Q: The target is an aminoglycoside phosphotransferase domain-containing protein from Dysgonomonas.

Target sequence: MRTETVKDIIELFDSADIMMAYHDMLCGDLIAEGCSRVVYECDYDKSCVVKIHKNVDRLPSDNILEWELWEMVKGMNNDVPKWFAPCVRISENGRILIQKKTTPLTDKQWNNLKEIPTYLSDVKKTNFGMYKGHICMHDYAFTLYRLGISNKMRKISKENRIRS

Starting minibinder: MSKFVESIMGPVTEENKELMIELNKLVNKYVYLYQKMGRIVRQLKATPDEEEERIEELIEQIFETQEQLKETKKQVNAVFRKLL

This is the structural model for those sequences.
Amino acid sequence: MRTETVKDIIELFDSADIMMAYHDMLCGDLIAEGCSRVVYECDYDKSCVVKIHKNVDRLPSDNILEWELWEMVKGMNNDVPKWFAPCVRISENGRILIQKKTTPLTDKQWNNLKEIPTYLSDVKKTNFGMYKGHICMHDYAFTLYRLGISNKMRKISKENRIRS
Amino acid sequence: MSKFVESIMGPVTEENKELMIELNKLVNKYVYLYQKMGRIVRQLKATPDEEEERIEELIEQIFETQEQLKETKKQVNAVFRKLL
């Protein structure tokens, strides 16, 4: 267990509020930081991550869109839900999303992924992970599935592989 | 029952009622201690460097409150896990 210095405590609690208390309760180690959200280990459930929007003055659209997409596909009796990391809980205001944790893809796993459904967008290695033996997307706020349903698969483009 | 608890764990049911009540009490205690730490830190920052006895009192309160936060978080996590 890490012993925090007085300096660290002062810095952490300088602007303490109720949302920071909830954050501190839920979040373990930092996993990743993106443009709109920070992702942490879920302290009470190691099988999950906690996604928190960074800007309190903006609508937490990424969390809400991921939640709504998962809710739409989760009950389907086909392969569609397997392409998405399940969402477990969302806070009332949408700022906190709890989602099933994926393992980052190895280069071999990413290179072996030849085709993906045409409805997946924002295709790059870091948006995919391994979940229960299959590759799925864990960052899917802008997936176009709700705009059109297709059984079509597509190859991952050379440009997307270079950028990954 | 706080909005935070229900949004994270879902609705209260007859099966989970006692655990949800316990969780709500612990979450409220954690929020209280967190806000208390914020107050202590602000008092410390406002205390002149030459007030050495007051500074020591506030540092002791920081460490005491930190231990209470750690213990309460442990209890919160234990109840979260029982509800899963």
């Amino acid at each position: 267990m890490r012993t925090e210095t007085v300096k660290d405590i002062i810095e952490l609690f300088d602007s303490a509020d109720i949302m920071m208390a909830y954050h501190d309760m839920l979040c373990g180690d930092l996993i990743a930081e993106g443009c709109s959200r920070v992702v942490y280990e879920c302290d009470y459930d190691k099988s999950c991550v906690v996604k928190i929007h960074k800007n309190v003055d903006r609508l937490p659209s990424d969390n809400i869109l991921e939640w709504e997409l998962w809710e739409m596909v989760k009950g389907m009796n086909n392969d569609v839900p397997k392409w998405f990391a399940p969402c477990v809980r969302i806070s009332e205001n949408g700022r906190i999303l709890i989602q099933k944790k994926t393992t980052p893809l190895t280069d071999k796993q990413w290179n072996n992924l030849k085709e993906i459904p045409t409805y997946l967008s924002d295709v790059k290695k870091t948006n995919f992970g391994m979940y229960k033996g299959h590759i799925c997307m864990h960052d899917y706020a802008f997936t176009l599935y709700r705009l059109g349903i297709s059984n079509k698969m597509r190859k991952i483009s050379k440009e997307n592989r270079i950028r990954s | 029952m706080s909005k935070f608890v229900e949004s994270i764990m879902g609705p209260v049911t007859e099966e989970n009622k006692e655990l949800m009540i316990e969780l709500n009490k612990l979450v409220n205690k954690y929020v209280y201690l967190y806000q208390k730490m914020g107050r202590i830190v602000r008092q410390l920052k406002a205390t002149p460097d030459e007030e050495e006895e007051r500074i020591e009192e506030l540092i002791e309160q920081i460490f005491e409150t930190q231990e209470q936060l750690k213990e309460t978080k442990k209890q919160v996590n234990a109840v979260f896990r029982k509800l899963l």

A: All structures and outcomes here are computed predictions, untested by experiment.

Q: What does Phe4Ile do to the binder?

A: Computed binding goes down. In the binder's first helix, Phe4 rests against the target's Tyr22 and Leu26. The isoleucine variant cannot be placed reliably, so a need for the aromatic ring is only an inference.

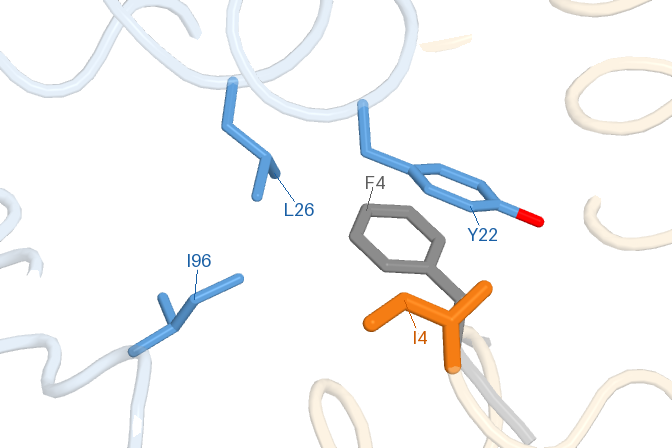
Phe4Ile near the target's Tyr22, Leu26 and Ile96, with the old side chain gray, the new one orange and target residues blue. Each close-up shows one of several predicted models, with close polar atoms joined by dashes; the discussion ignores those that don't recur across predictions.

Q: And Val27Trp, in the second helix?

A: Predicted affinity is lower. Tryptophan keeps valine's contact with the target's Met25 and also reaches Tyr22, but the binder's Arg81 loses its hydrogen bond to the backbone of target Asp43. The extra bulk may shift the fit.

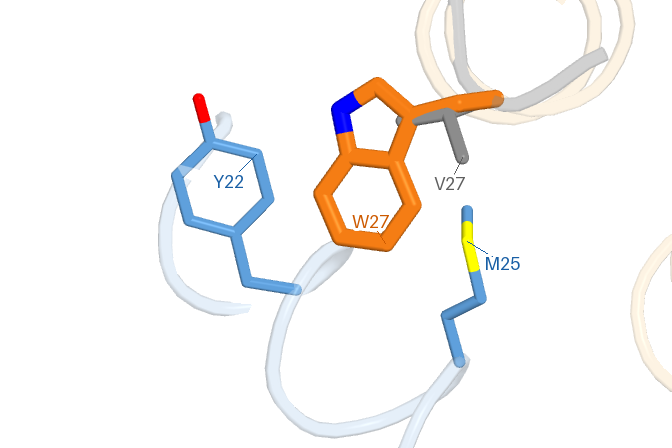
Val27Trp beside the target's Tyr22 and Met25.

Q: What about Phe4Lys+Ile62Leu?

A: The calculation strongly disfavors it, and gives no dependable binding arrangement. Lysine puts a charge where Phe4 meets a hydrophobic patch, a plausible cost, but the third helix's Ile62, which touches target Ile9, changes too.

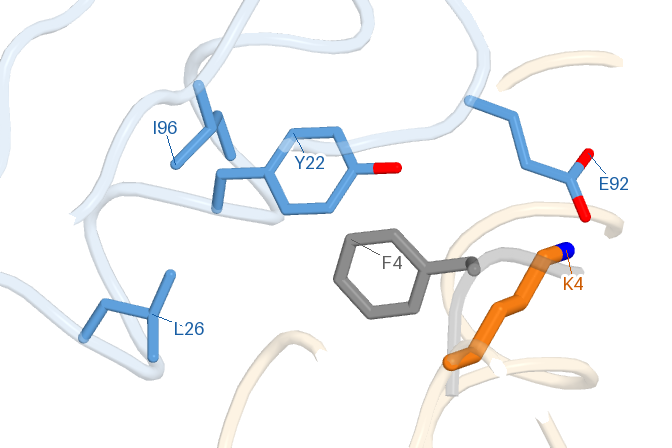
Phe4Lys with the target's Tyr22, Leu26, Glu92 and Ile96.

Q: How does Ile59Leu+Ile62Leu fare?

A: It is predicted to be deleterious. The leucines keep the isoleucines' contacts with the target's Val6 and Ile9, respectively. However, binder Tyr34, Met37 and Phe63 lose hydrophobic contacts, suggesting that the altered branching disturbs nearby packing.

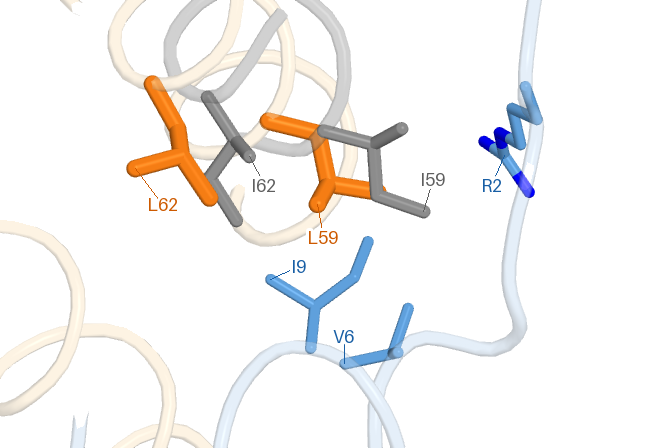
Ile59Leu+Ile62Leu near the target's Arg2, Val6 and Ile9.

Q: What happens with Ser7Ile+Tyr30Arg?

A: Computed binding falls sharply, leaving no trustworthy model of the complex. Ser7 only grazes the target's residues 89 to 92, while the second helix's Tyr30 lies against Met25 and hydrogen-bonds to Asp24. Losing that ring could matter, though neither change is isolated.

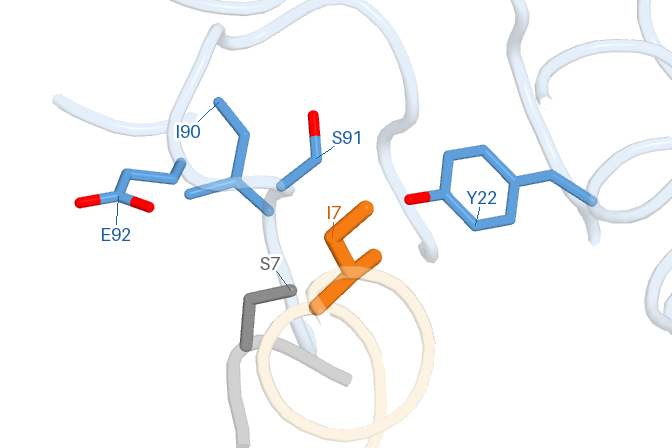
Ser7Ile with the target's Tyr22, Ile90, Ser91 and Glu92.

Q: And Lys45Arg, in the second helix?

A: It is predicted to be neutral, so the starting design remains the current lead. Arginine gives up lysine's contact with the target's Ile10 but preserves the salt bridge to Asp14, which either positive side chain can supply.

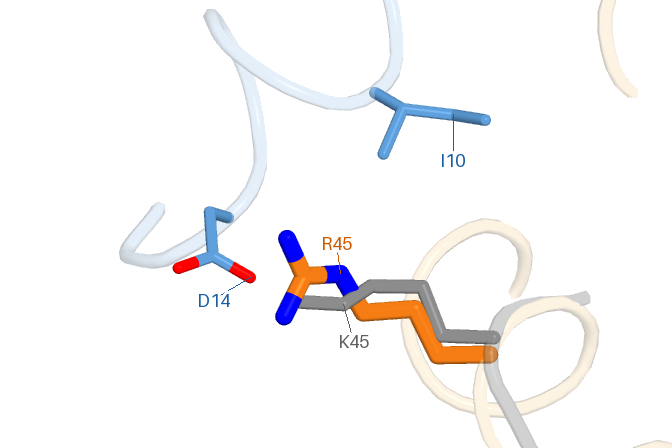
Lys45Arg beside the target's Ile10 and Asp14.

Q: What does Tyr30Trp do?

A: Computed binding goes up, and this variant becomes the current lead. Tryptophan still covers the target's Asp24 and Met25, adds contact with Ala21, and trades the hydrogen bond to Asp24 for one to Ala21's backbone. A broader ring carrying a hydrogen-bond donor seems to suit this helical surface.

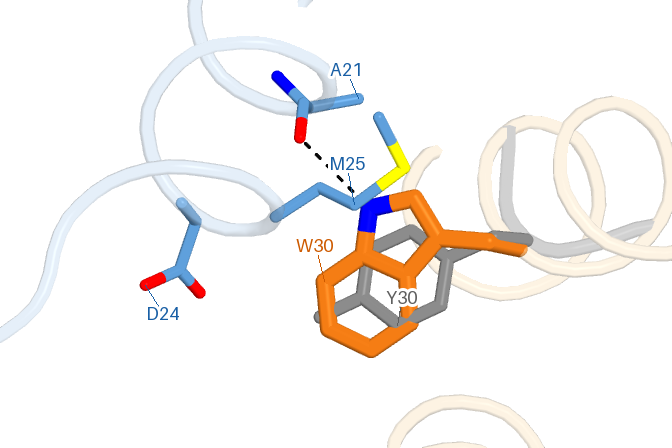
Tyr30Trp against the target's Ala21, Asp24 and Met25.

Q: How about Phe4Leu+Lys45Glu?

A: Predicted affinity is much lower than the current lead's, and the binder's placement is uncertain. The pair removes the ring touching the target's Tyr22, Met25 and Leu26, and puts a negative charge near its Asp14. Either could be responsible.

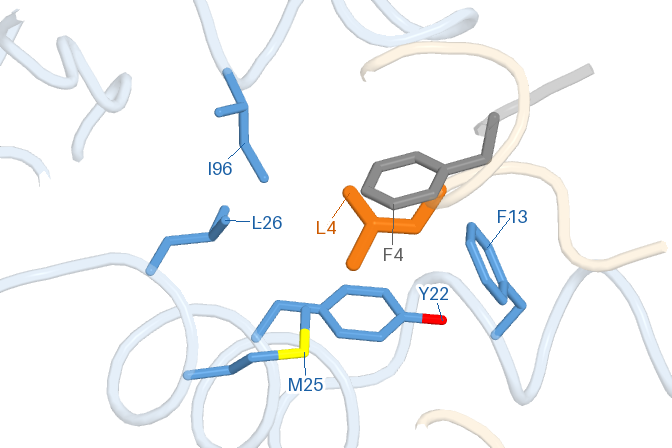
Phe4Leu with the target's Phe13, Tyr22, Met25, Leu26 and Ile96.

Q: And Ile8Phe+Tyr34Thr?

A: This pair is predicted to be strongly deleterious. In the first helix, phenylalanine keeps isoleucine's contact with target Ile98 and adds Leu26, Arg89 and Ile90. In the second, threonine retains Phe13 and Ala21 but loses tyrosine's reach to Ala16, Met20 and Asp24. That lost coverage may outweigh the gains.

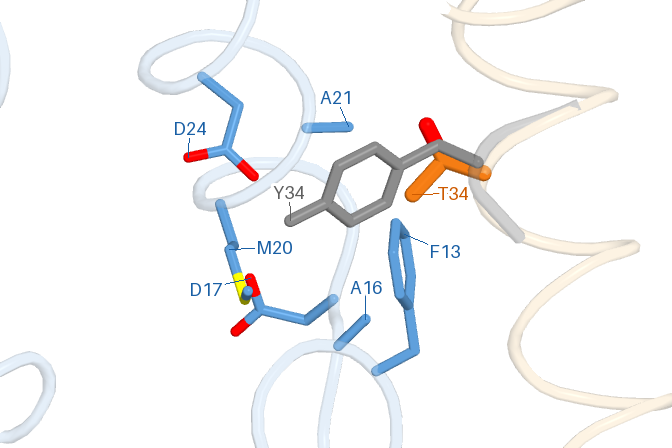
Tyr34Thr with the target's Phe13, Ala16, Met20, Ala21 and Asp24.

Q: What comes of Trp30Phe?

A: The calculation disfavors it. Phenylalanine still touches the target's Ala21 and Met25, but loses the Asp24 contact and cannot hydrogen-bond to Ala21's backbone. Aromatic character alone apparently does not match what tryptophan offers.

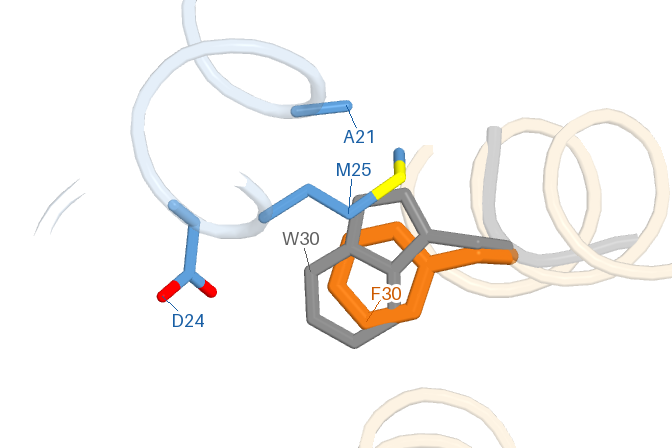
Trp30Phe beside the target's Ala21, Asp24 and Met25.

Q: And Met37Phe, in the second helix?

A: Computed binding drops steeply. Methionine touches the target's Ile9 and Phe13, whereas phenylalanine keeps only Phe13. Binder Val41 also loses Ile9, and Phe63 loses Val6. A flexible chain probably fits here better than a rigid ring.

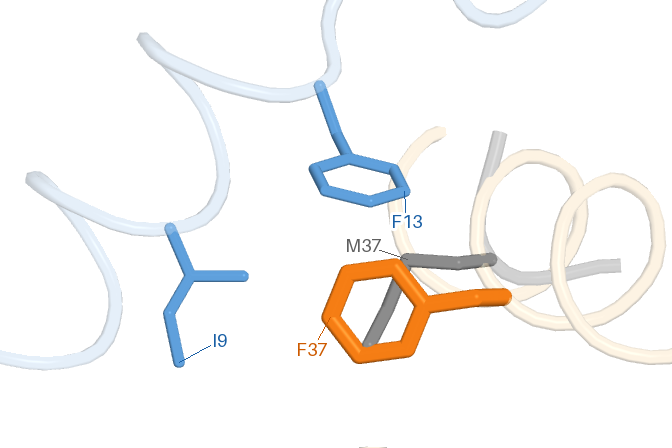
Met37Phe near the target's Ile9 and Phe13.

Q: What about Val41Ser, a helical turn further along?

A: Predicted affinity is lower. Valine nestles among the target's Ile9, Ile10 and Phe13, while serine reaches only Ile10. A small polar side chain likely leaves this hydrophobic patch poorly covered.

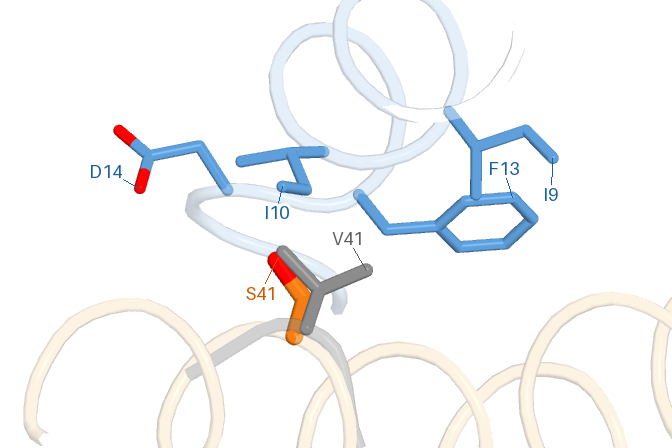
Val41Ser with the target's Ile9, Ile10, Phe13 and Asp14.

Q: How does Asn77His+Phe80Met do, in the third helix?

A: The calculation strongly favors it, and both changes join Trp30 in the current lead. Asparagine hydrogen-bonds to the target's Asp43; histidine instead bonds to Met25's backbone and lies against Asp43 and Tyr44. Methionine keeps phenylalanine's Tyr44 contact. Elsewhere, binder Glu6 and Ser7 gain backbone hydrogen bonds to target Arg89, and Lys73 gains a salt bridge to Asp24. Histidine's bridging of a target helix and loop may help, but the credit belongs to the pair.

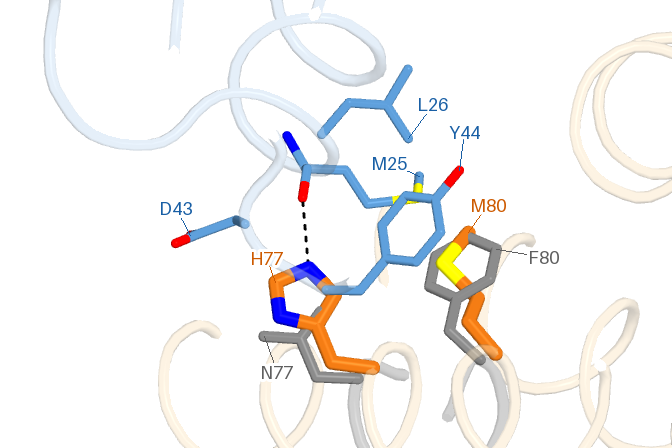
Asn77His+Phe80Met with the target's Met25, Leu26, Asp43 and Tyr44.

Q: What does Glu6Phe+Phe63Tyr do?

A: Computed binding goes down. Phe6 reaches the target's Tyr22, and Tyr63 adds Arg2 to the existing Val6 contact. But binder positions 6 and 7 lose their backbone bonds to Arg89, and Phe4 loses Met25 and Leu26, hinting that the first helix sits less well.

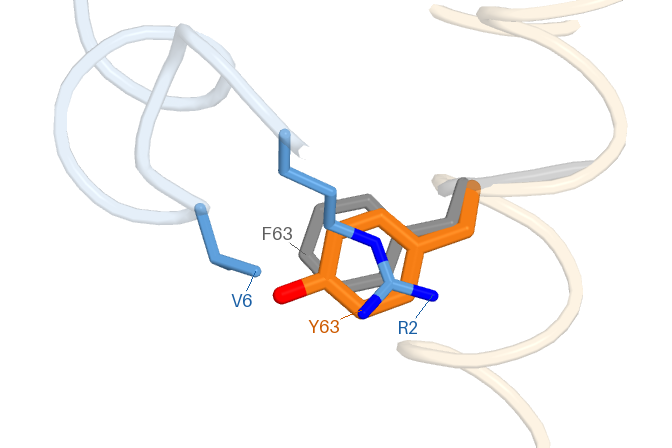
Phe63Tyr near the target's Arg2 and Val6, with the old binder laid onto the new pose.

Q: And Lys45Arg+His77Met?

A: The combination is predicted to be deleterious. Methionine touches the target's Met25, Asp43 and Tyr44 but lacks histidine's hydrogen bond. Arginine touches Ile10 and this time makes no salt bridge to Asp14. Its earlier neutral outcome points toward position 77 as the cause, though that was in a different background.

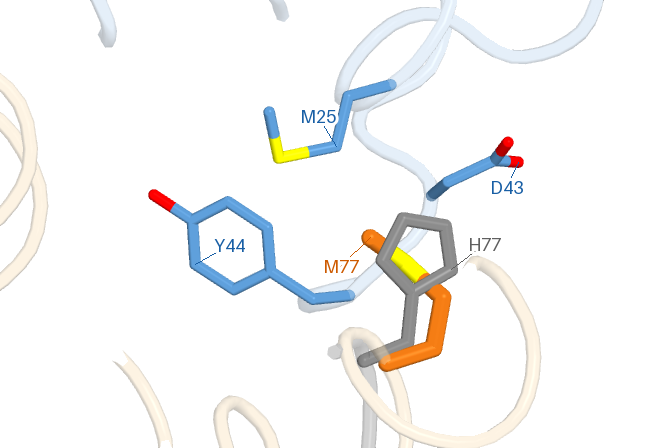
His77Met beside the target's Met25, Asp43 and Tyr44.

Q: What happens with Leu44Val+Ile59Thr?

A: Predicted affinity is about the same, and the current lead stays. In the second helix, valine only brushes the target's Ile10, which leucine contacts more fully. Position 59 skims target Val6 with either side chain. Both positions seem peripheral.

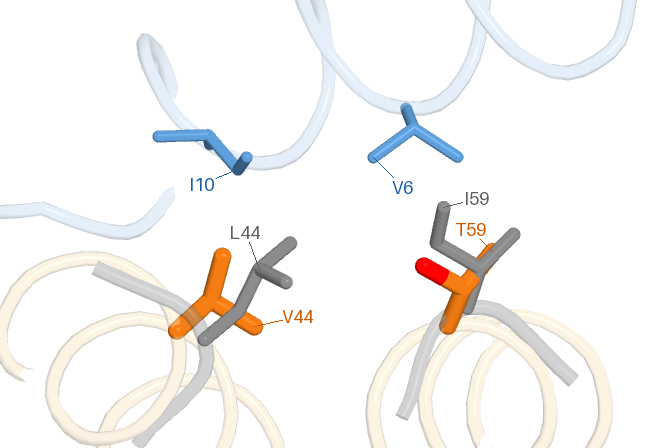
Leu44Val+Ile59Thr near the target's Val6 and Ile10.

Q: And Trp30Asn+Arg81Ile?

A: Computed binding goes down markedly. Of tryptophan's target partners, asparagine keeps only Met25. In the third helix, isoleucine hardly reaches target Tyr44 and cannot replace arginine's hydrogen bonds to the Asp43 and Tyr44 backbone. Both losses plausibly contribute.

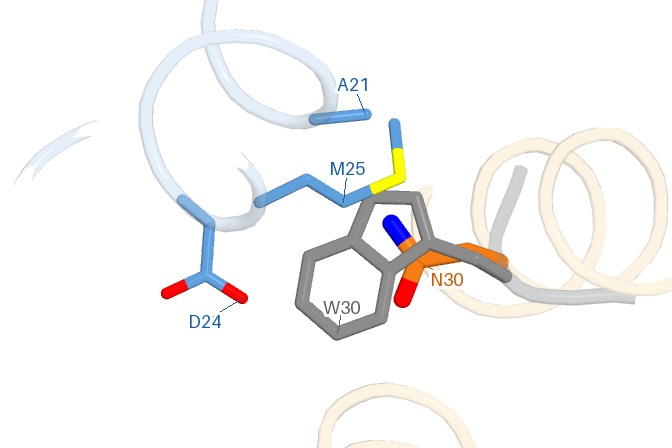
Trp30Asn with the target's Ala21, Asp24 and Met25.

Q: Which design comes out best overall?

A: The one carrying Tyr30Trp+Asn77His+Phe80Met. Its predicted affinity is far higher than the starting design's, and its interface is modelled with confidence.

Final sequence: MSKFVESIMGPVTEENKELMIELNKLVNKWVYLYQKMGRIVRQLKATPDEEEERIEELIEQIFETQEQLKETKKQVHAVMRKLL

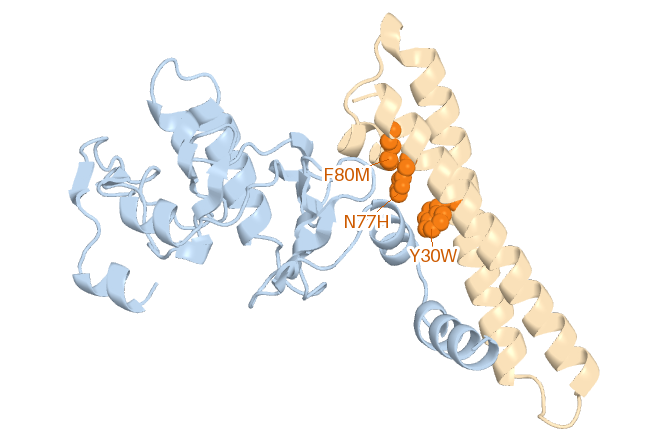
The final complex, with the target pale blue, the binder pale orange and the side chains that differ from the start as orange spheres.

Q: What does this target want from a binder?

A: The predictions favor close hydrophobic coverage of its helices, supported by hydrogen bonds to its backbone. Around target residues 20 to 26, that means binder Phe4, a compact Val27, a large hydrogen-bonding ring in Trp30, and probably Tyr34. Against target Ile9, Ile10 and Phe13, they favor a flexible Met37 and a nonpolar Val41, with a positive side chain at binder position 45 facing Asp14.

At the target's Asp43 and Tyr44 loop, they favor His77 together with Met80, alongside Arg81, though the evidence comes from paired changes. Binder positions 44 and 59 appear to tolerate smaller side chains.

The calculations argue against removing the rings at binder positions 4 and 30, putting bulky aromatics at 27 or 37, or making 41 small and polar. They also suggest avoiding changes that add local contacts at the expense of the surrounding fit.